User: The target is a YhcH/YjgK/YiaL family protein from Actinomycetes.

Target sequence: MIIDTLDHRSRYADIPGLAEILDTIMGLGTDVEPGTIELAEEIGAVNIFSYDAADPEVKTQFEAHRRFADVHVVLEGEETIKLAALDALTPATEFDEETDFGLHKGPTTVTVNLQPGWFVVAFPNDAHLPGVWTDGPSRVLKAVGKLRVA

Starting nanobody, numbered sequentially along the chain: QVQLQESGGGLVQAGGSLTLSCAVSGLISSINGMGWFRQAPGKEREFVAAINWSSGKTYYTDSVKGRFTISRDNAKNTVFLQMNSLKPEDTAVYYCAASRNKNRYGVRQDYLYQYWGQGTQVTVSS

Co-folded model of the target and the binder:
């Protein structure tokens, strides 16, 4: 996993496609419309959406992906993202190859308060539980890059 | 600018059937997908079913496969969830949701849906 500020993104220039995803996200204002920005096929896409962060006592399952790494950037507001090694978790669902998605249960290993100016990269082995609140109910405007890795 | 209204919930005996409807109004041309989610008291909201607006491709959570069918009627701007062989564990508030996102890899993630209905209660008695 990667957890760093956007100002330090040049540290990760050797990861194919990550700079293009981060540069795309950094070009967004807080007035951006929800939707998908498609990038080159070998790179992936950026999804843009907003939501109310969930209660961390209620939202407890980790998601994981096999074809893509997730690139999480909060554009406005804040959230907590929890992470764990996938092999330390138990599957809660069968993995769905068509949607590249599975849910997992188990203990949290890493907790991040994700604010504007930061980014998190979750690779396929980095199970993640995004979108829970830090200090009570909050609205989040978010960009999630889908970076192709397989 | 999209409004969703669920209907068709109620009380049903185990093994019974219900059909939920979701009326869609407003800027429908901006919709790329529709989904059903459910939330039981004290549990997290979970994905149930989704339909891709253009391709008609459907997706289901494992616990409802073979029992639930999502469909749409473009002439009426309505999405349906046919629920057969209902079980007590299907008891929840069911939400219709709509997404502007085209990426099928996010179809199961509730935060990728921008528009939500108010929910309709489904209660399955044993």
């Amino acid at each position: 996993m990667i957890i760093d500020t956007l100002d330090h993104r040049s540290r990760y220039a050797d990861i194919p496609g990550l700079a293009e995803i981060l540069d795309t996200i950094m070009g967004l204002g807080t007035d951006v419309e929800p939707g998908t920005i498609e990038l080159a096929e070998e790179i992936g896409a950026v999804n843009i959406f907003s939501y109310d962060a969930a209660d961390p006592e209620v939202k407890t399952q980790f998601e994981a992906h096999r074809r893509f790494a997730d690139v999480h950037v909060v554009l406005e507001g804040e959230e907590t993202i929890k992470l764990a090694a996938l092999d330390a978790l138990t599957p809660a669902t069968e993995f769905d190859e068509e949607t590249d998605f599975g849910l997992h249960k188990g203990p949290t290993t890493v907790t991040v308060n994700l604010q504007p100016g930061w980014f998190v990269v979750a690779f396929p082995n980095d199970a993640h539980l995004p979108g829970v609140w830090t200090d009570g109910p909050s609205r989040v405007l978010k960009a999630v890059g889908k970076l192709r890795v397989a | 600018q999209v409004q969703l209204q669920e209907s068709g919930g109620g009380l049903v005996q185990a093994g019974g059937s219900l059909t939920l409807s979701c009326a869609v109004s407003g800027l429908i041309s901006s919709i790329n997908g529709m989904g059903w989610f459910r939330q039981a008291p004290g549990k997290e909201r979970e994905f149930v079913a989704a339909i891709n607006w253009s391709s008609g491709k459907t997706y289901y959570t494992d616990s409802v496969k073979g029992r639930f069918t999502i469909s749409r009627d473009n002439a009426k701007n309505t999405v349906f969830l046919q629920m057969n062989s209902l079980k007590p564990e299907d008891t929840a508030v069911y939400y219709c949701a709509a997404s502007r996102n085209k990426n099928r890899y996010g179809v199961r993630q509730d935060y990728l849906y921008q528009y939500w209905g108010q929910g309709t209660q489904v209660t399955v008695s044993s």

Expert: All structures and binding effects discussed here are computed predictions, with no laboratory measurement behind them.

User: The first variant is Y111→R in the nanobody's CDR3. The tyrosine packs against the target's F49, Y51 and P130 and hydrogen-bonds to E63. What happens?

Expert: The substitution is predicted to improve binding, and this variant becomes the incumbent, the design to beat. Arginine keeps that packing and forms a salt bridge with target E63. Its long stem and charged tip probably suit this aromatic patch with an acidic edge, despite target K59 nearby.

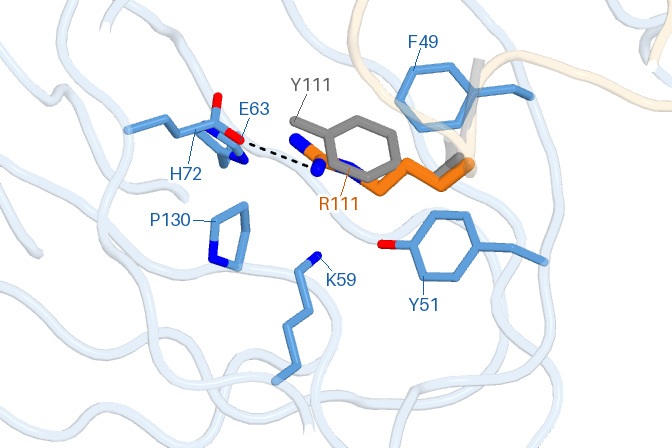
Y111→R, with the old side chain in gray, the new one in orange, and target residues including F49, Y51, E63 and P130 in blue. In every panel, a dashed line is a polar contact in that particular model; the description keeps to bonds found in a majority of the models.

User: Next is Y105→H, also in CDR3. This tyrosine rests against target R67, F68, T99 and D100.

Expert: It scores far below the incumbent. No reliable pose emerges, so there are no new contacts to read. Histidine's smaller, more polar ring may be unable to cover the same surface.

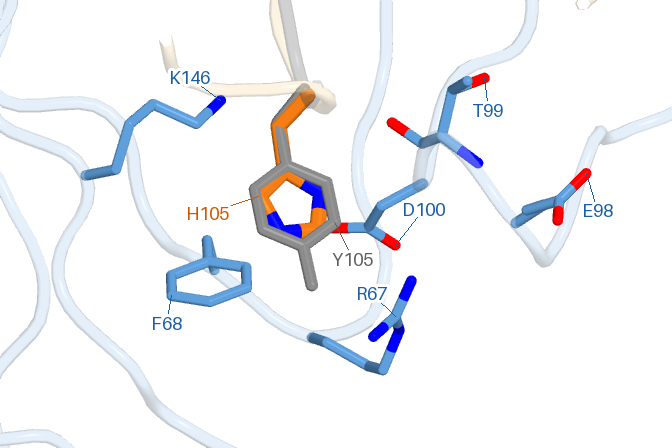
Y105→H beside target R67, F68, T99 and D100.

User: What about K102→R together with R108→V? The backbone of K102 hydrogen-bonds to target T36. R108 packs against target D96 and F101, with a salt bridge to D96 and a hydrogen bond to T99.

Expert: The pair is predicted to impair binding. R102 keeps the backbone bond, while V108 touches target T99 and F101 but has neither of the old polar interactions. Losing the D96 salt bridge is a plausible cause, though the two substitutions are not separated here.

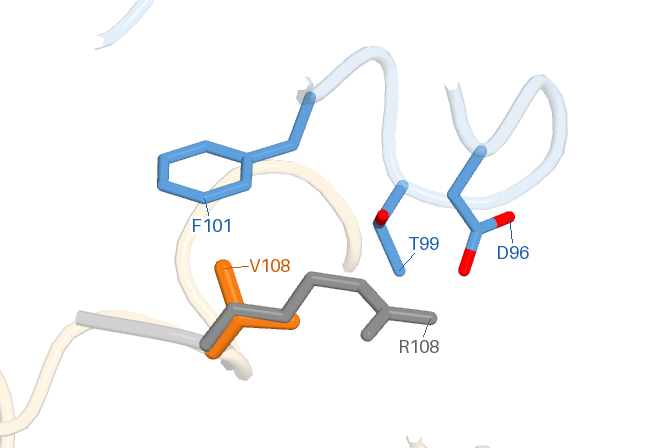
R108→V with target D96, T99 and F101.

User: In CDR3, R104 hydrogen-bonds to the backbone of target E98 and sits near the like-charged R67. How does R104→Y fare?

Expert: This variant is expected to be a weaker binder. The tyrosine only grazes target T99. Elsewhere, binder Y105 loses its packing on target T99 and D100, and binder L112 loses target N47. Arginine may help seat the loop, outweighing any repulsion from R67.

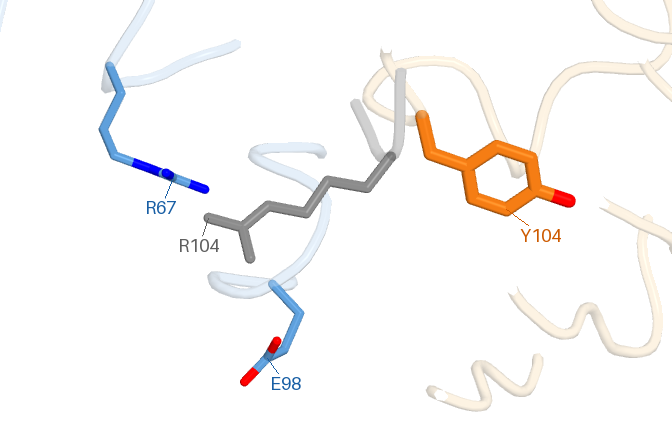
R104→Y near target R67 and E98.

User: And Y105→R, replacing the ring that lies against target R67, F68, T99 and D100?

Expert: Predicted binding falls sharply, and the nanobody cannot be placed with confidence. A flexible, charged chain is probably a poor replacement for a flat ring against target F68.

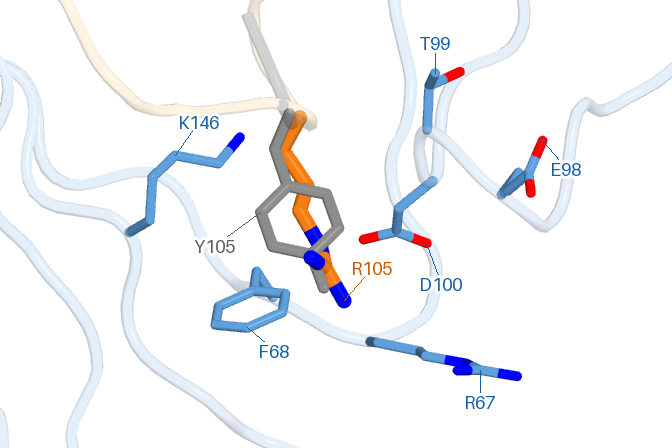
Y105→R among target R67, F68, T99 and D100.

User: The next variant combines Q109→R with R111→Y, restoring the original tyrosine. Q109 touches target F101, while R111 lies on F49, Y51 and P130 and pairs with E63.

Expert: Together they score far below the incumbent, with no trustworthy pose. The reversion gives up the earlier gain, but the starting design forms an interface with Y111. That suggests the longer, charged R109 also fits badly, at least alongside tyrosine.

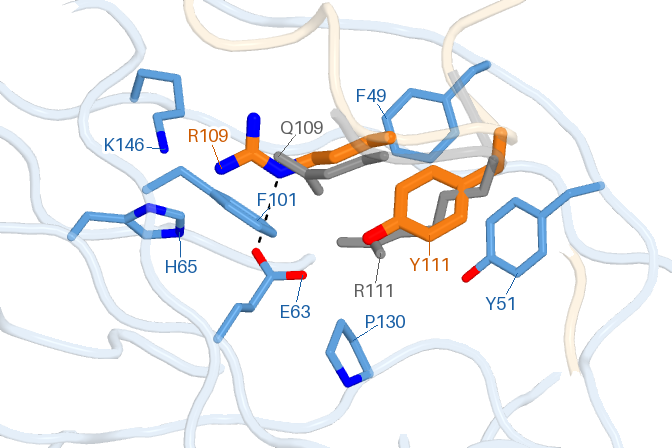
Q109→R and R111→Y with target F49, Y51, E63 and F101.

User: N101 in CDR3 sits against target G35, hydrogen-bonding to its backbone and to T36. What does N101→G do?

Expert: It is predicted to impair binding severely, and the binding geometry becomes uncertain. Glycine has no side chain to make polar contacts with this target strand, and it may also loosen the loop.

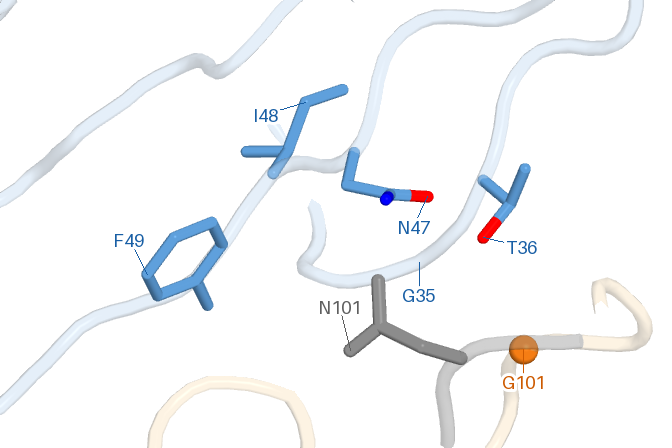
N101→G beside target G35, T36 and N47.

User: How about N101→S, at the same contact with target G35 and T36?

Expert: This too is expected to be a much weaker binder, without a dependable pose. Serine can form hydrogen bonds, but it is probably too short to reach asparagine's partners.

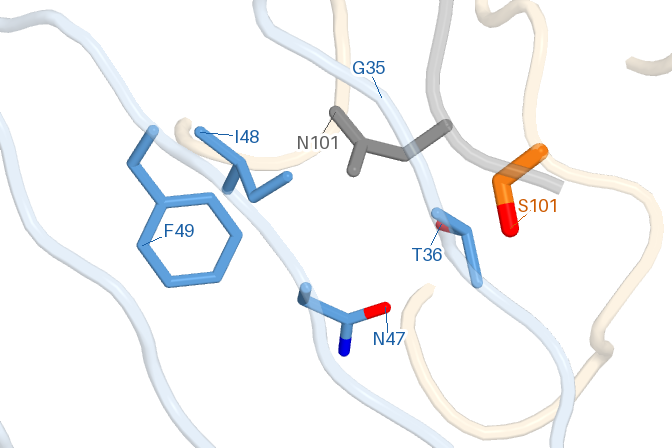
N101→S beside target G35, T36 and N47.

User: Now R100→D with Y105→D. Binder R100 forms a salt bridge with target E33 and leans on P34, and Y105 covers target R67, F68, T99 and D100.

Expert: The variant scores far below the incumbent and yields no convincing complex. One aspartate would face target E33, while the other removes a ring and adds negative charge near target D100. Either could be responsible.

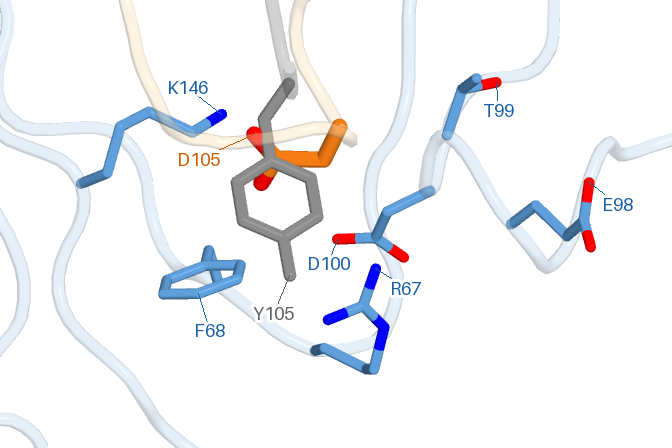
Y105→D with target R67, F68, T99 and D100.

User: Binder K102 contacts target T36 through its backbone. What is the prediction for K102→L?

Expert: Leucine is predicted to impair binding. It makes no lasting contact with the target, and even the backbone bond disappears. Side chains can influence how a backbone sits, and a positive one probably suits the neighborhood of target E38 better.

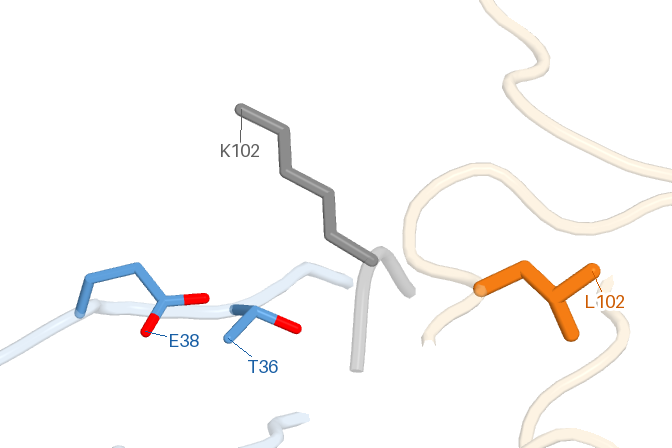
K102→L near target T36 and E38.

User: What about N101→H, in place of the asparagine bonded to target G35 and T36?

Expert: It scores about level with the incumbent, so asparagine stays. Histidine retains those hydrogen bonds, adds one to the backbone of target I48, and packs against N47 and F49. Binder R104 gains contact with target E98, but binder K102 loses its bond to T36, so the changes may cancel. Position 101 seems to need a polar side chain with enough reach.

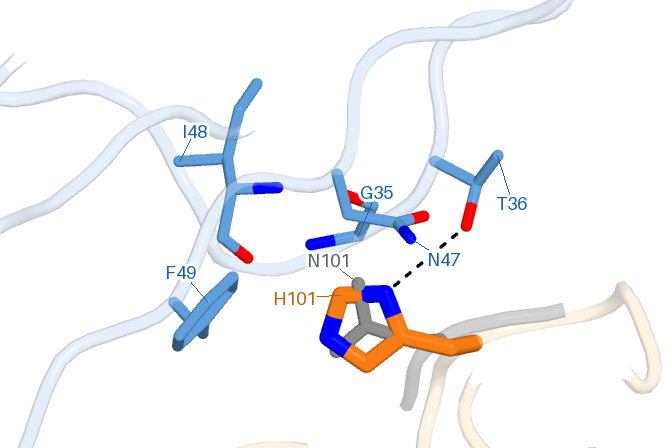
N101→H with target G35, T36, N47, I48 and F49.

User: Y105→F removes just the hydroxyl from the ring touching target R67, F68, T99 and D100. How does it compare?

Expert: The prediction is a weaker binder. Phenylalanine still packs against target F68, T99 and D100 but loses R67. The drop is smaller than with histidine or arginine, suggesting that the ring does much of the work and the hydroxyl adds to it.

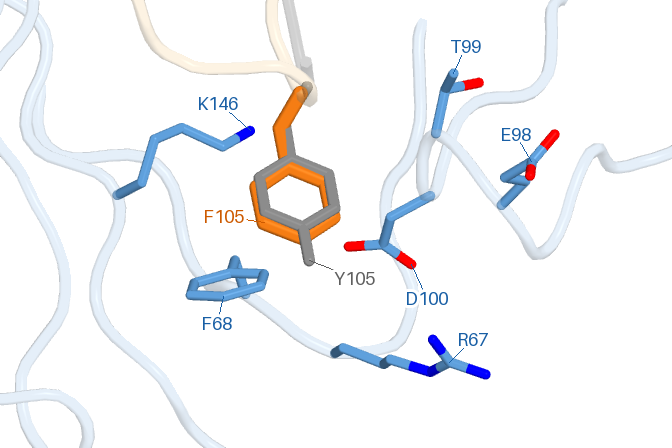
Y105→F against target R67, F68, T99 and D100.

User: Next come N52→D in CDR2 and K102→R in CDR3. N52 has no consistent target contact, and K102 has its backbone bond to target T36.

Expert: This pair scores above the incumbent and replaces it, joining R111. D52 still makes no steady contact. R102 keeps the backbone bond, packs against target T36 and forms a salt bridge with E38.

Other contacts shift too. Binder R104 pairs with target E41, and binder K65 with target D96, which also comes near the binder's like-charged D62. Binder K57 loses its salt bridge to target E98, and binder Y105 leaves T99. Better pairing with the acidic surface may explain the gain, but neither substitution is tested alone.

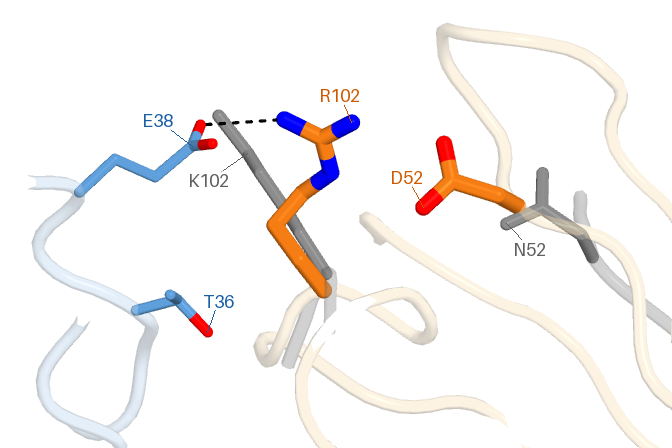
N52→D and K102→R, with target T36 and E38.

User: In this incumbent, Y105 packs against target T36, E38, G44, A45, F68 and K146. It hydrogen-bonds to E38 and, through its backbone, to N47. What does Y105→R do here?

Expert: It is predicted to impair binding greatly. Arginine touches only target F68 and D100, and binder R102 loses its packing on T36. Some contacts return, including binder K57 with target E98, but they apparently cannot replace a tyrosine nestled against the target's strands.

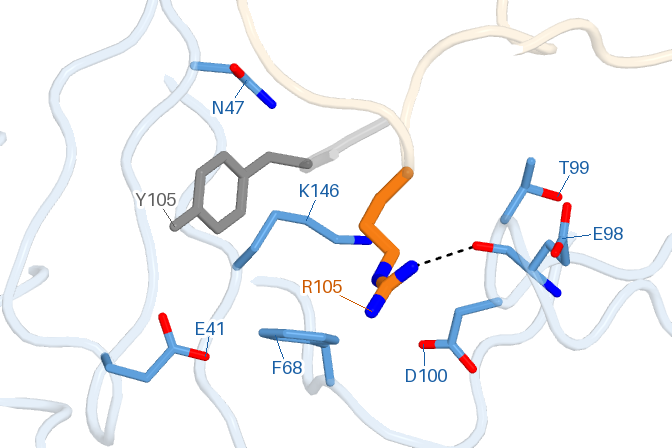
Y105→R with target N47, F68, D100 and K146.

User: V107 in CDR3 rests on target T99. What about V107→A?

Expert: The result is expected to be a stronger binder and becomes the incumbent. Alanine only brushes target T99. Binder K65 gains a salt bridge with target E98, and binder R102 packs against E38. Binder R111 now lies against target K59 and loses its E63 salt bridge. A smaller side chain may let the loop settle, though the contacts give no clear explanation.

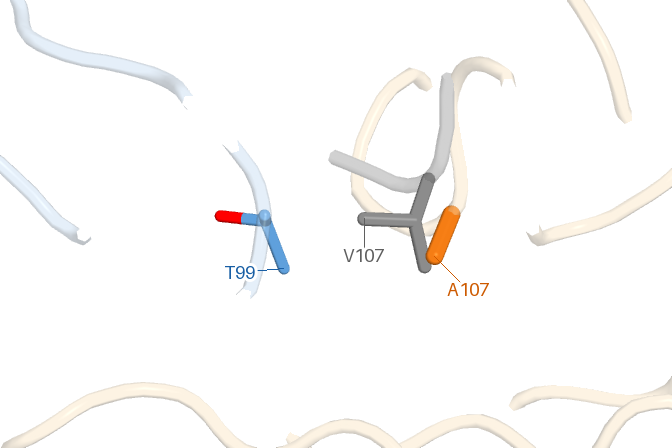
V107→A next to target T99.

User: Y59 in CDR2 also packs against target T99. How does Y59→R score?

Expert: Far below the incumbent. Arginine still touches T99, and binder Q109 gains a hydrogen bond to target E63. However, binder R102 loses its packing on target E38, and binder R111 loses its packing and hydrogen bond with G131. The tyrosine may help position CDR3, since the local contact does not account for so large a drop.

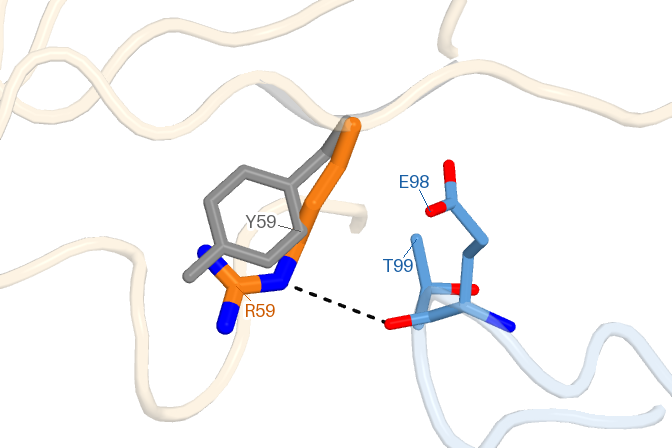
Y59→R beside target E98 and T99.

User: Which design is best overall, and what does this target want from a binder?

Expert: The best carries N52→D, K102→R, V107→A and Y111→R. It scores far above the starting nanobody and has a confidently predicted interface.

Final sequence: QVQLQESGGGLVQAGGSLTLSCAVSGLISSINGMGWFRQAPGKEREFVAAIDWSSGKTYYTDSVKGRFTISRDNAKNTVFLQMNSLKPEDTAVYYCAASRNRNRYGARQDRLYQYWGQGTQVTVSS

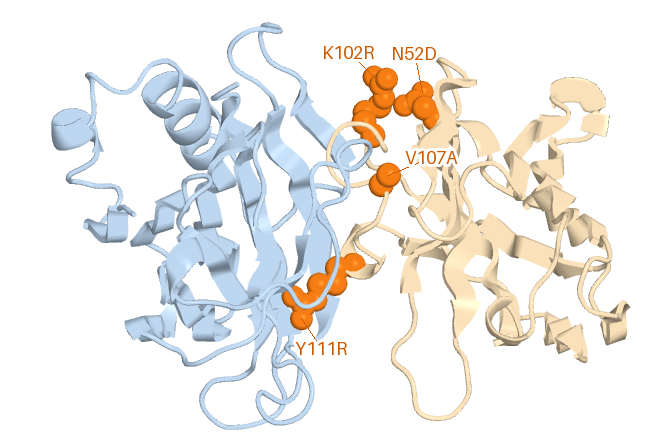
The final complex, with the target in pale blue, the binder in pale orange and side chains that differ from the start as orange spheres.

The predictions favor an interface carried mainly by CDR3. Binder position 105 prefers tyrosine, which ends up against target T36, E38, A45, F68 and K146. Position 101 needs a polar side chain able to reach target G35 and T36, with asparagine and histidine performing about equally.

Around these, the favored design meets acidic target residues with arginines: binder R100 with E33, R102 with E38, R104 with E38 and E41, and R108 with D96. Binder R111 lies over target F49 and Y51 and hydrogen-bonds to the backbone of G131. A small alanine is preferred to valine at 107, and tyrosine to arginine at 59. The contribution of binder D52 remains unresolved.

The predictions argue against replacing Y105, shortening N101, or putting uncharged, hydrophobic side chains at 102 or 104. Aspartate at 100, valine at 108 and arginine at 109 are also suspect, though each appears only alongside another substitution. Positive charge is favored in specific places: arginine at binder position 59 or 105 is predicted to weaken binding sharply, even on this acidic surface.